Student: The target is a beta-lactamase from Sulfurovum, possibly just one domain, and the site is a helical stretch with a nearby loop. The design is a 64-residue minibinder.

Target: MKRSLTRCSVSSVWESKMQDIEIYILGGLALFTLWFIRHTINYYYGQKRKLKQLHRFAKEGDLEAQQHLAKRYRRGDMVRKSCEQAAFWYQRAAFSGDEEAKGFLQQFFENHKKRC

Starting binder: SELLTKLIELHKEIDKEMAEKIKEILKTDKDLSETEKEIAYWMIGFFETQISILEIMLEIRANQ

Modelled complex:
């Protein structure tokens, strides 16, 4: 009689604590998933907006924008990687006296325009 | 409770669907940048890790 009641009482307490832990974990996972998705979407569209702004300023002759845009094409950062596009924008930066751009162009042409 | 088990299963199925959709995008979209591909791989890993966690939770519940 006593052992049967004790076992039933311990099992009930254990199930209640396990259910609380599981709810906590599930709720935490759901909230983190929503935050992760929202954060990822915000990052992606934020980068797309920055890319549009970089193209605009680079076309207007902004040296810093030309350098950043060239680096994005060199690395494939939110644009399809293109060594030719990187060279194009570095060429414009080099005309403004940017030594990094000149260094890149020298190596790019020494590699026969095959890699960057 | 049966409700909690159904919620865990629902979360797992949503994670599976999300991972599968991202994998299909990687297979079919030829214009993805390297950064966009990296983001896709991280999202797949995130959902697959969650699926593993949820499967463990379901196994624990089945043994109660």
């Amino acid at each position: 009689m006593k052992r049967s009641l004790t076992r039933c009482s311990v099992s009930s307490v254990w199930e209640s604590k396990m259910q609380d832990i599981e709810i906590y974990i599930l709720g935490g996972l759901a909230l983190f998933t929503l935050w992760f998705i929202r954060h990822t979407i915000n990052y992606y569209y934020g980068q797309k907006r920055k890319l549009k702004q970089l193209h605009r300023f680079a076309k207007e002759g902004d040296l810093e924008a030309q350098q950043h845009l060239a680096k994005r094409y060199r690395r494939g950062d939110m644009v399809r990687k293109s060594c030719e596009q990187a060279a194009f924008w570095y060429q414009r930066a080099a005309f403004s006296g940017d030594e990094e751009a000149k260094g890149f162009l020298q190596q790019f042409f020494e590699n026969h325009k095959k890699r960057c | 409770s049966e409700l909690l088990t159904k919620l865990i299963e629902l979360h797992k199925e949503i994670d599976k669907e999300m991972a599968e959709k991202i994998k299909e995008i990687l297979k079919t979209d030829k214009d993805l940048s390297e950064t966009e591909k990296e983001i896709a791989y991280w999202m797949i890993g995130f959902f697959e890790t969650q699926i593993s966690i949820l499967e463990i939770m379901l196994e624990i519940r089945a043994n109660q």

Tutor: Every structure and binding effect here is computed, with nothing measured in a laboratory. Each mutant is compared with the parent, the best design so far. Changes are always in the binder, and the residues they touch are the target's.

Student: Would glutamate 34 to aspartate, phenylalanine 46 to glutamate and arginine 61 to leucine hurt binding? Glu34 grazes target Gly76, Phe46 rests against Phe32, Thr33 and Phe36, and Arg61 forms a salt bridge with Glu22.

Tutor: Yes, they're predicted to hurt badly, and no reliable pose emerges. Putting a charge against aromatic rings and losing a salt bridge are both plausible causes.

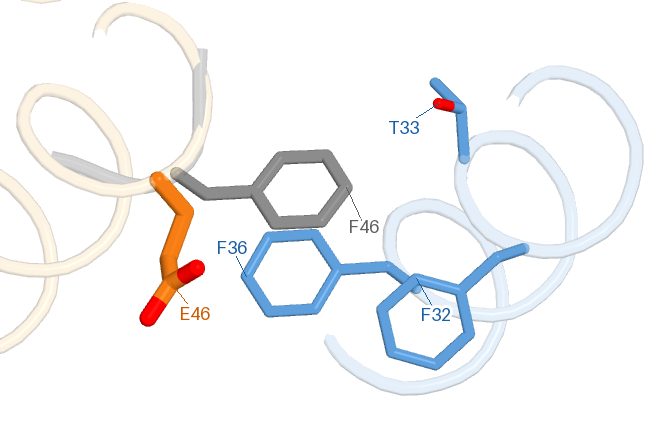
Phenylalanine 46 to glutamate, overlaid on the parent's pose, with the old side chain gray, the new one orange, and target Phe32, Thr33 and Phe36 blue. Throughout, dashed lines are the polar contacts of just the one model drawn; the discussion ignores those that don't recur across predictions.

Student: With leucine 4 to isoleucine, isoleucine 8 to valine and glutamate 34 to arginine, is binding kept, gained or lost? Leu4 touches target Gln19, Glu22 and Ile23, Ile8 touches Leu26, and Glu34 grazes Gly76.

Tutor: Likely kept. Ile4 loses Glu22, Val8 retains Leu26, and Arg34 bonds to Arg75, Gly76 and Asp77. Similar hydrophobic side chains seem to suffice at 4 and 8.

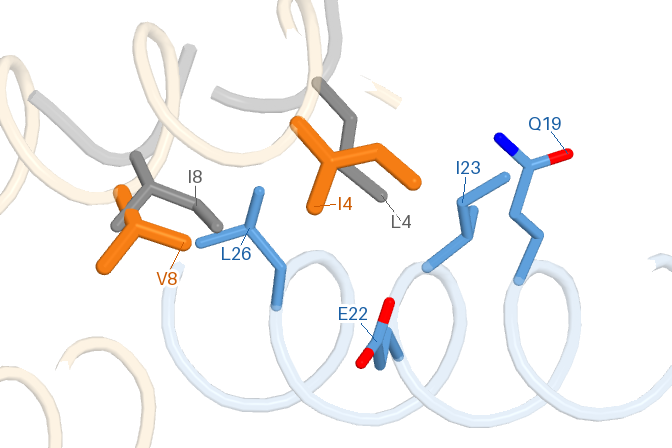
Leucine 4 to isoleucine and isoleucine 8 to valine, beside target Gln19, Glu22, Ile23 and Leu26.

Student: Does changing serine 33, glutamate 36 and isoleucine 53 to alanine do anything? Ser33 touches target Met78 and Val79, Glu36 engages Tyr44, Lys48 and Met78, and Ile53 grazes Leu29.

Tutor: Yes, it should weaken binding greatly. The mutant has no dependable pose. Losing Glu36's hydrogen bond and salt bridge may matter, but the three changes can't be separated.

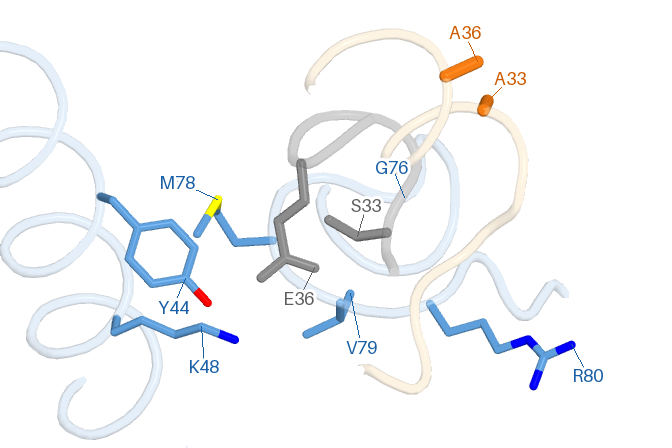
Glutamate 36 and serine 33 to alanine, overlaid on the parent's pose near target Tyr44, Lys48, Met78 and Val79.

Student: Would glutamate 34 to arginine alone, beside target Gly76, hurt binding?

Tutor: No, likely no real effect. Arg34 hydrogen-bonds to the backbones of Arg75 and Gly76 and pairs with Asp77, while binder Phe47 loses Ile37. Competition from water may make the new bonds worth little.

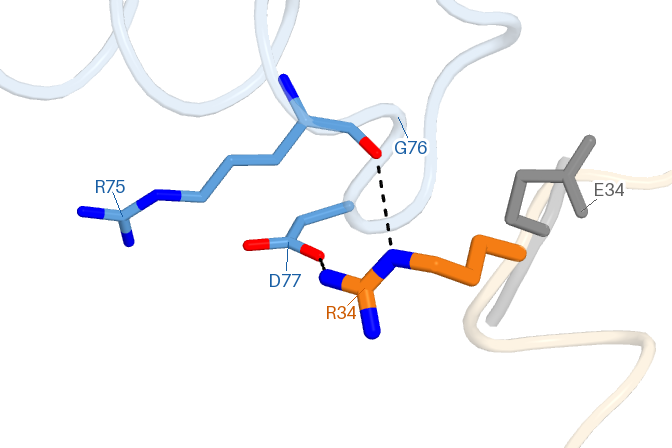
Glutamate 34 to arginine, beside target Arg75, Gly76 and Asp77.

Student: How does binding fare with glutamate 36 to glutamine, phenylalanine 47 to arginine and isoleucine 53 to alanine? Glu36 engages target Tyr44, Lys48 and Met78, Phe47 touches Ile37, and Ile53 grazes Leu29.

Tutor: It likely weakens. The pose shifts, Gln36 and Arg47 make only faint contact, and Ala53 makes none that lasts. A charge facing hydrophobic Ile37 is one suspect.

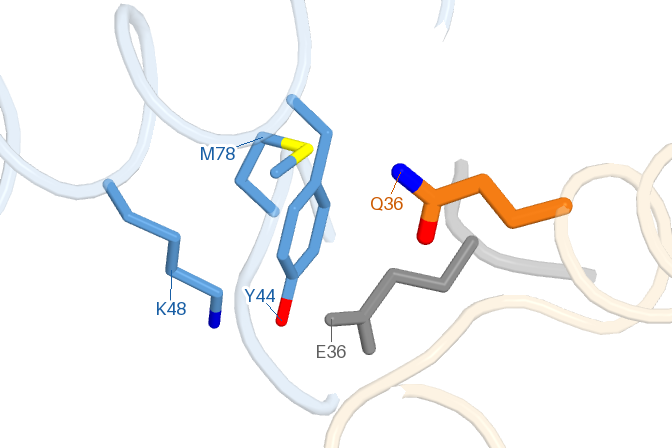
Glutamate 36 to glutamine, beside target Tyr44, Lys48 and Met78.

Student: Does glutamate 36 to glutamine do anything alongside glutamate 34 to valine and isoleucine 53 to arginine? Those two positions start out grazing target Gly76 and Leu29.

Tutor: Not really, it's predicted to be neutral. Gln36 keeps the Tyr44 hydrogen bond without the Lys48 salt bridge, Val34 meets Gly76, and Arg53 lies against Leu29. The charge at 36 appears dispensable here.

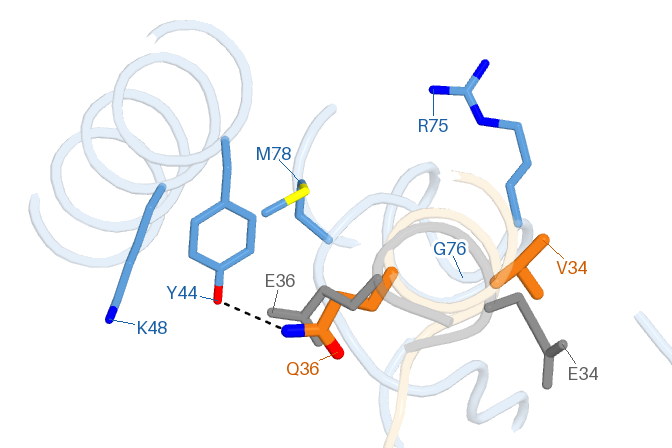
Glutamate 36 to glutamine and glutamate 34 to valine, near target Tyr44, Lys48 and Gly76.

Student: Would serine 33 to aspartate hurt, given that the serine touches target Met78 and Val79?

Tutor: No, likely no real effect. Asp33 keeps both and hydrogen-bonds to Val79's backbone. Binder Glu36 loses Lys48 and Met78, perhaps offsetting that bond.

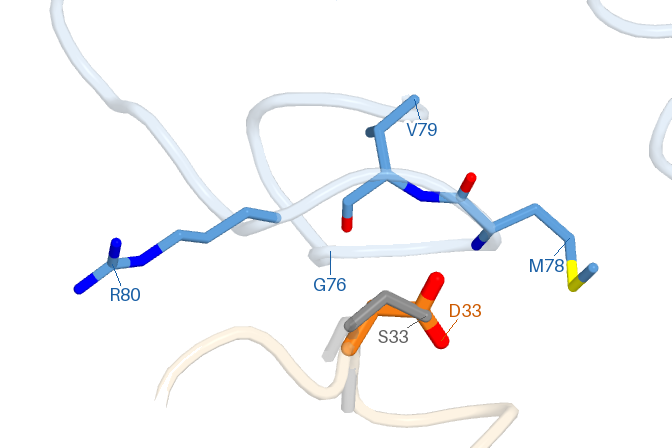
Serine 33 to aspartate, beside target Met78, Val79 and Arg80.

Student: Does leucine 4 to alanine keep, gain or lose binding? The leucine touches target Gln19, Glu22 and Ile23.

Tutor: It's likely to keep it. Ala4 has no stable contact, which suggests that the leucine's packing contributes little.

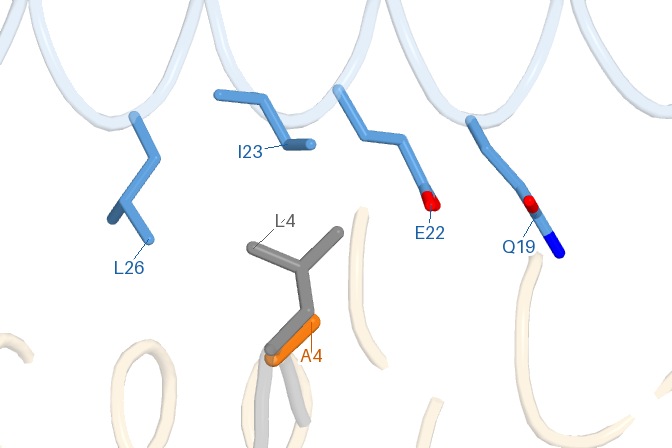
Leucine 4 to alanine, near target Gln19, Glu22 and Ile23.

Student: Does isoleucine 39 to lysine do anything? Ile39 sits against target Tyr43.

Tutor: Yes, it's expected to weaken binding. Lys39 only skims Thr40 and Tyr43. A flexible, charged chain probably covers the ring less well than isoleucine.

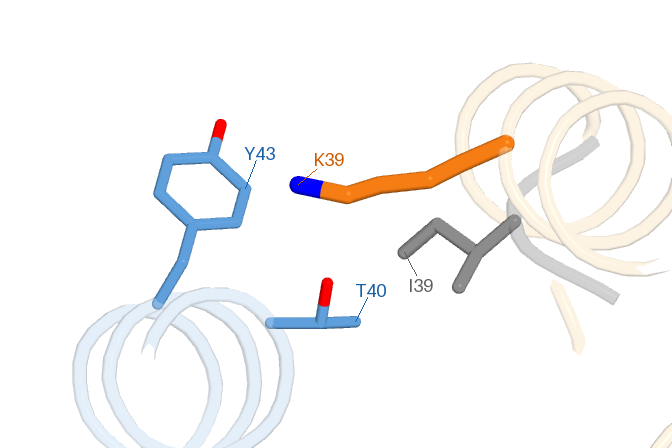
Isoleucine 39 to lysine, beside target Thr40 and Tyr43.

Student: Would serine 33 to glutamate, against target Met78 and Val79, hurt?

Tutor: No, binding should stay about the same. Glu33 keeps both contacts and pairs with Lys48, but binder Glu36 loses that lysine, so the salt bridge seems merely to change hands.

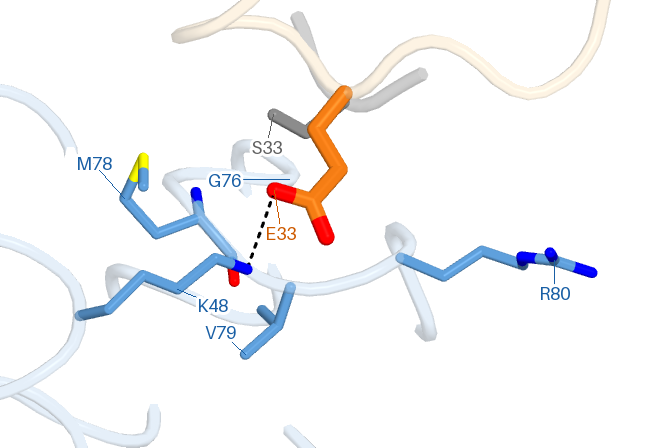
Serine 33 to glutamate, beside target Lys48, Met78 and Val79.

Student: What is expected of isoleucine 8 to leucine, where the binder touches target Leu26?

Tutor: It's likely to keep its binding. Leu8 still meets Leu26, joined by binder Leu7. As with valine, the exact hydrophobic shape seems unimportant.

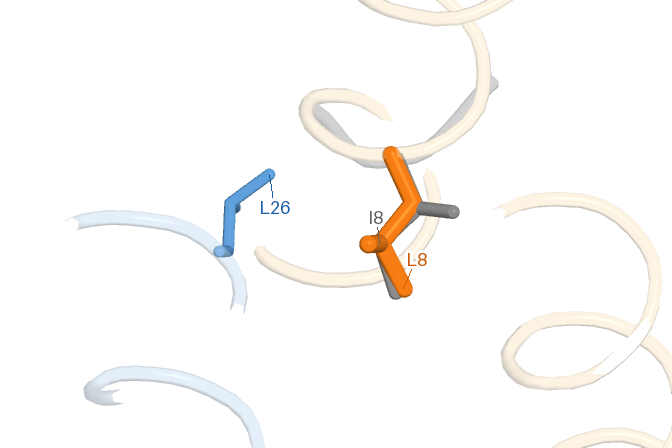
Isoleucine 8 to leucine, beside target Leu26.

Student: Do aspartate 31 to serine, threonine 35 to isoleucine and leucine 54 to phenylalanine do anything? Asp31 pairs with target Arg80, Thr35 hydrogen-bonds to Gly76 and Asp77, and Leu54 grazes Leu26 and Leu29.

Tutor: Yes, they should weaken binding. Phe54 settles against both leucines, but the Arg80 salt bridge and Thr35's hydrogen bonds disappear, as does binder Glu36's bridge to Lys48. Those polar losses probably outweigh the added packing.

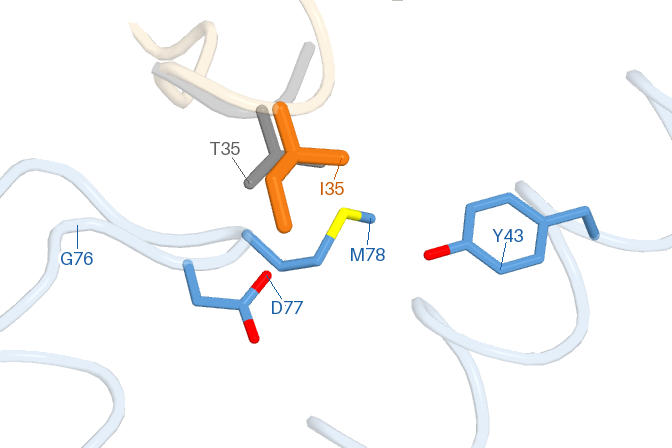
Threonine 35 to isoleucine, near target Tyr43, Gly76, Asp77 and Met78.

Student: Would glutamate 34 to asparagine, methionine 43 to glutamate and phenylalanine 47 to leucine hurt? Glu34 grazes target Gly76, Met43 touches Phe36 and Thr40, and Phe47 touches Ile37.

Tutor: Yes, they're predicted to hurt severely, leaving no trustworthy pose. Burying a charge at 43 is a plausible cause, though the smaller side chain at 47 could contribute.

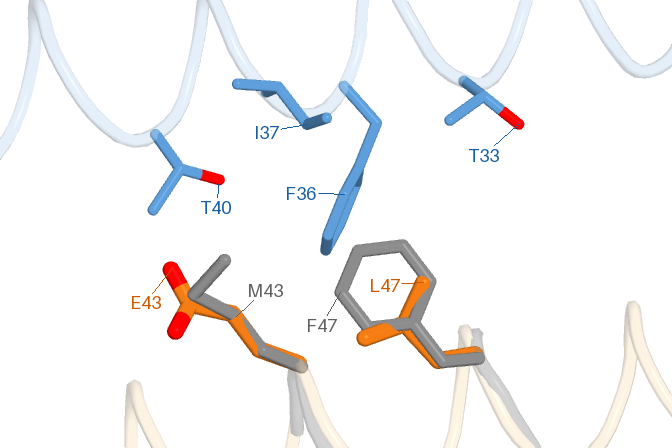
Methionine 43 to glutamate and phenylalanine 47 to leucine, overlaid on the parent's pose near target Phe36, Ile37 and Thr40.

Student: With isoleucine 39 to valine, against target Tyr43, is binding kept, gained or lost?

Tutor: Some is likely lost. Val39 only brushes Thr40 and Tyr43. Valine is still hydrophobic but one carbon smaller, so together with the lysine result this suggests a need for a close fit.

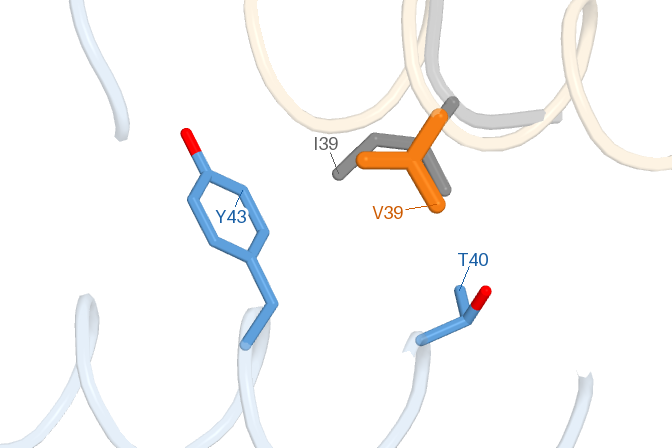
Isoleucine 39 to valine, beside target Thr40 and Tyr43.

Student: Does glutamine 64 to methionine do anything at all? Gln64 hardly reaches target Met18.

Tutor: Not really, it's modelled as neutral. Met64 lies against Trp14 and Met18, but packing at a probably mobile chain end may be worth little.

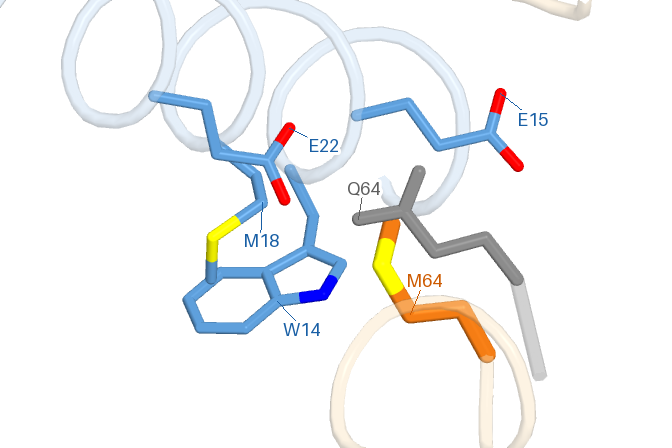
Glutamine 64 to methionine, beside target Trp14 and Met18.

Student: Would methionine 57 to tryptophan hurt? Met57 touches target Glu22 and Ile25.

Tutor: No, it should help, actually, and this mutant becomes the parent. Trp57 keeps both contacts, reaches Leu26 and hydrogen-bonds to Glu22. Its broad ring and NH group seem to suit a hydrophobic patch with an acidic edge.

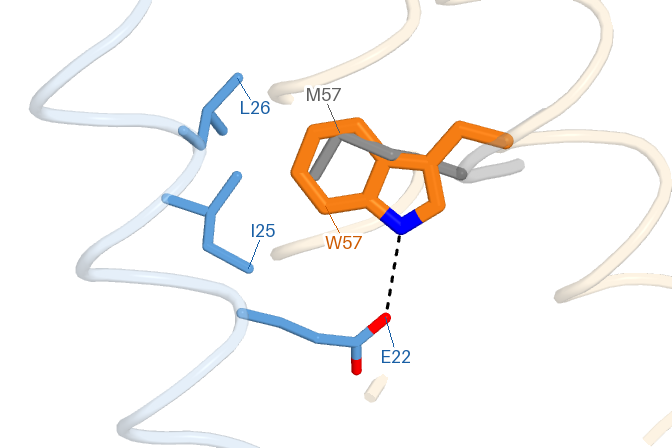
Methionine 57 to tryptophan, beside target Glu22, Ile25 and Leu26.

Student: On this parent, does glutamate 34 to arginine keep, gain or lose binding? Glu34 now shares a backbone hydrogen bond with target Gly76.

Tutor: It's likely to keep it. Arg34 bonds to Arg75's backbone instead, apparently an even trade, so the parent stays.

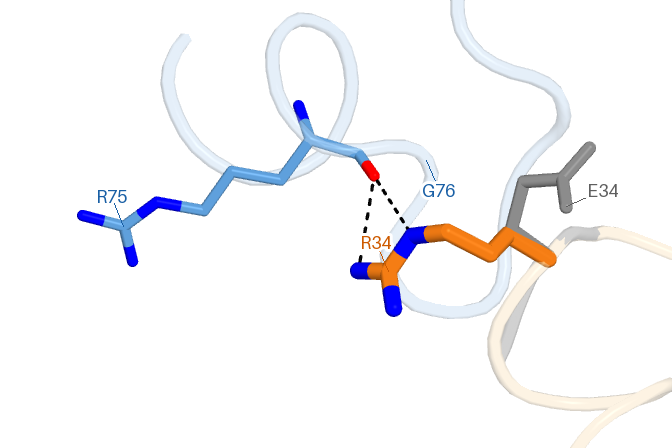
Glutamate 34 to arginine, beside target Arg75 and Gly76.

Student: Does glutamate 34 to arginine do anything together with tryptophan 42 to glutamine and glutamine 50 to glutamate? Trp42 grazes target Phe36, while Gln50 touches Leu29 and hydrogen-bonds to Thr33.

Tutor: Yes, it's predicted to strengthen binding, and all three changes carry forward. Arg34 bonds to Arg75's backbone, Gln42 still grazes Phe36, and Glu50 keeps the Thr33 bond while shifting its packing from Leu29 to Thr33. Arg34 alone is neutral, which points to the other changes or the combination, but the contacts don't clearly explain the gain.

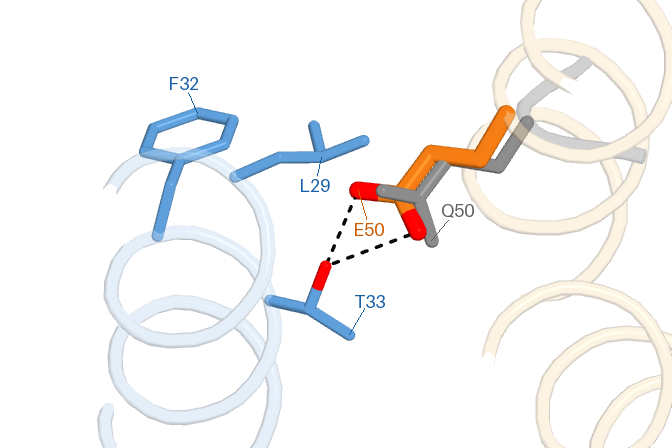
Glutamine 50 to glutamate, beside target Leu29, Phe32 and Thr33.

Student: Would leucine 4 to valine, methionine 43 to phenylalanine and leucine 54 to serine hurt? Leu4 now touches target Glu22, Ile23 and Leu26, Met43 touches Phe36 and Thr40, and Leu54 touches Leu29.

Tutor: Yes, they're predicted to hurt greatly. Val4 and Phe43 stay in contact, with Phe43 adding Ile37, but Ser54 lets go of Leu29. Since position 4 tolerates alanine in the starting design, lost packing at 54 or crowding at 43 seems the likelier cause.

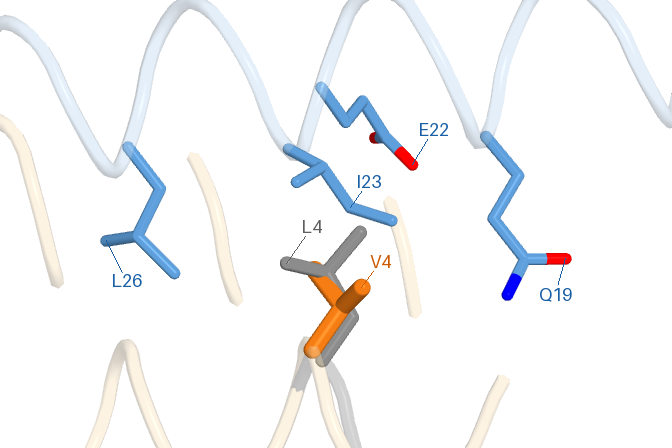
Leucine 4 to valine, beside target Gln19, Glu22, Ile23 and Leu26.

Student: Which design is best overall?

Tutor: The one with methionine 57 to tryptophan, glutamate 34 to arginine, tryptophan 42 to glutamine and glutamine 50 to glutamate. It is predicted to bind far better than the start, with a confidently modelled interface.

Final binder: SELLTKLIELHKEIDKEMAEKIKEILKTDKDLSRTEKEIAYQMIGFFETEISILEIWLEIRANQ

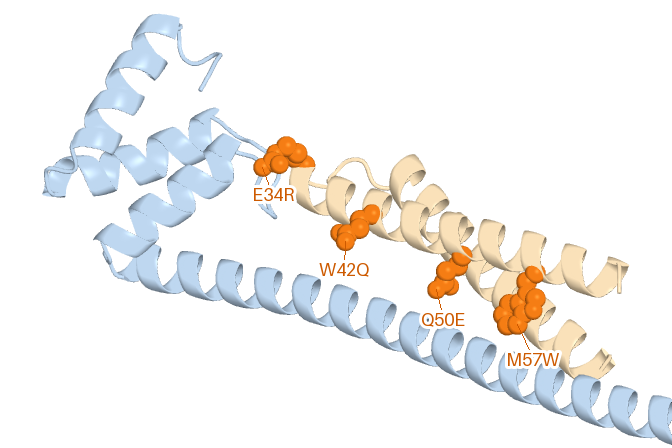
The final complex, with the target pale blue, the binder pale orange and the changed side chains as orange spheres.

Student: So what does this target want from a binder?

Tutor: The predictions favor a hydrophobic face along the binder's second helix: Ile39 against target Tyr43, Met43, Phe46 and Phe47 around target Phe36 and Ile37, and Leu54 against target Leu29. Single changes support isoleucine at 39 and tryptophan at 57, where the ring covers target Ile25 and Leu26 and bonds to Glu22. Evidence for the rest comes from combined changes.

They also favor keeping polar partners: binder Asp31 for target Arg80, Thr35 for the target loop, glutamate or glutamine at 36 for Tyr44, Glu50 for Thr33, and Arg61 for Glu22. Binder positions 4, 8, 33, 34 and 64 look tolerant, and extra contacts there bring little alone. The predictions argue against shrinking or charging position 39 and, less certainly, against charges at 43, 46 or 47, a small polar residue at 54, and removing the bonds to the target loop.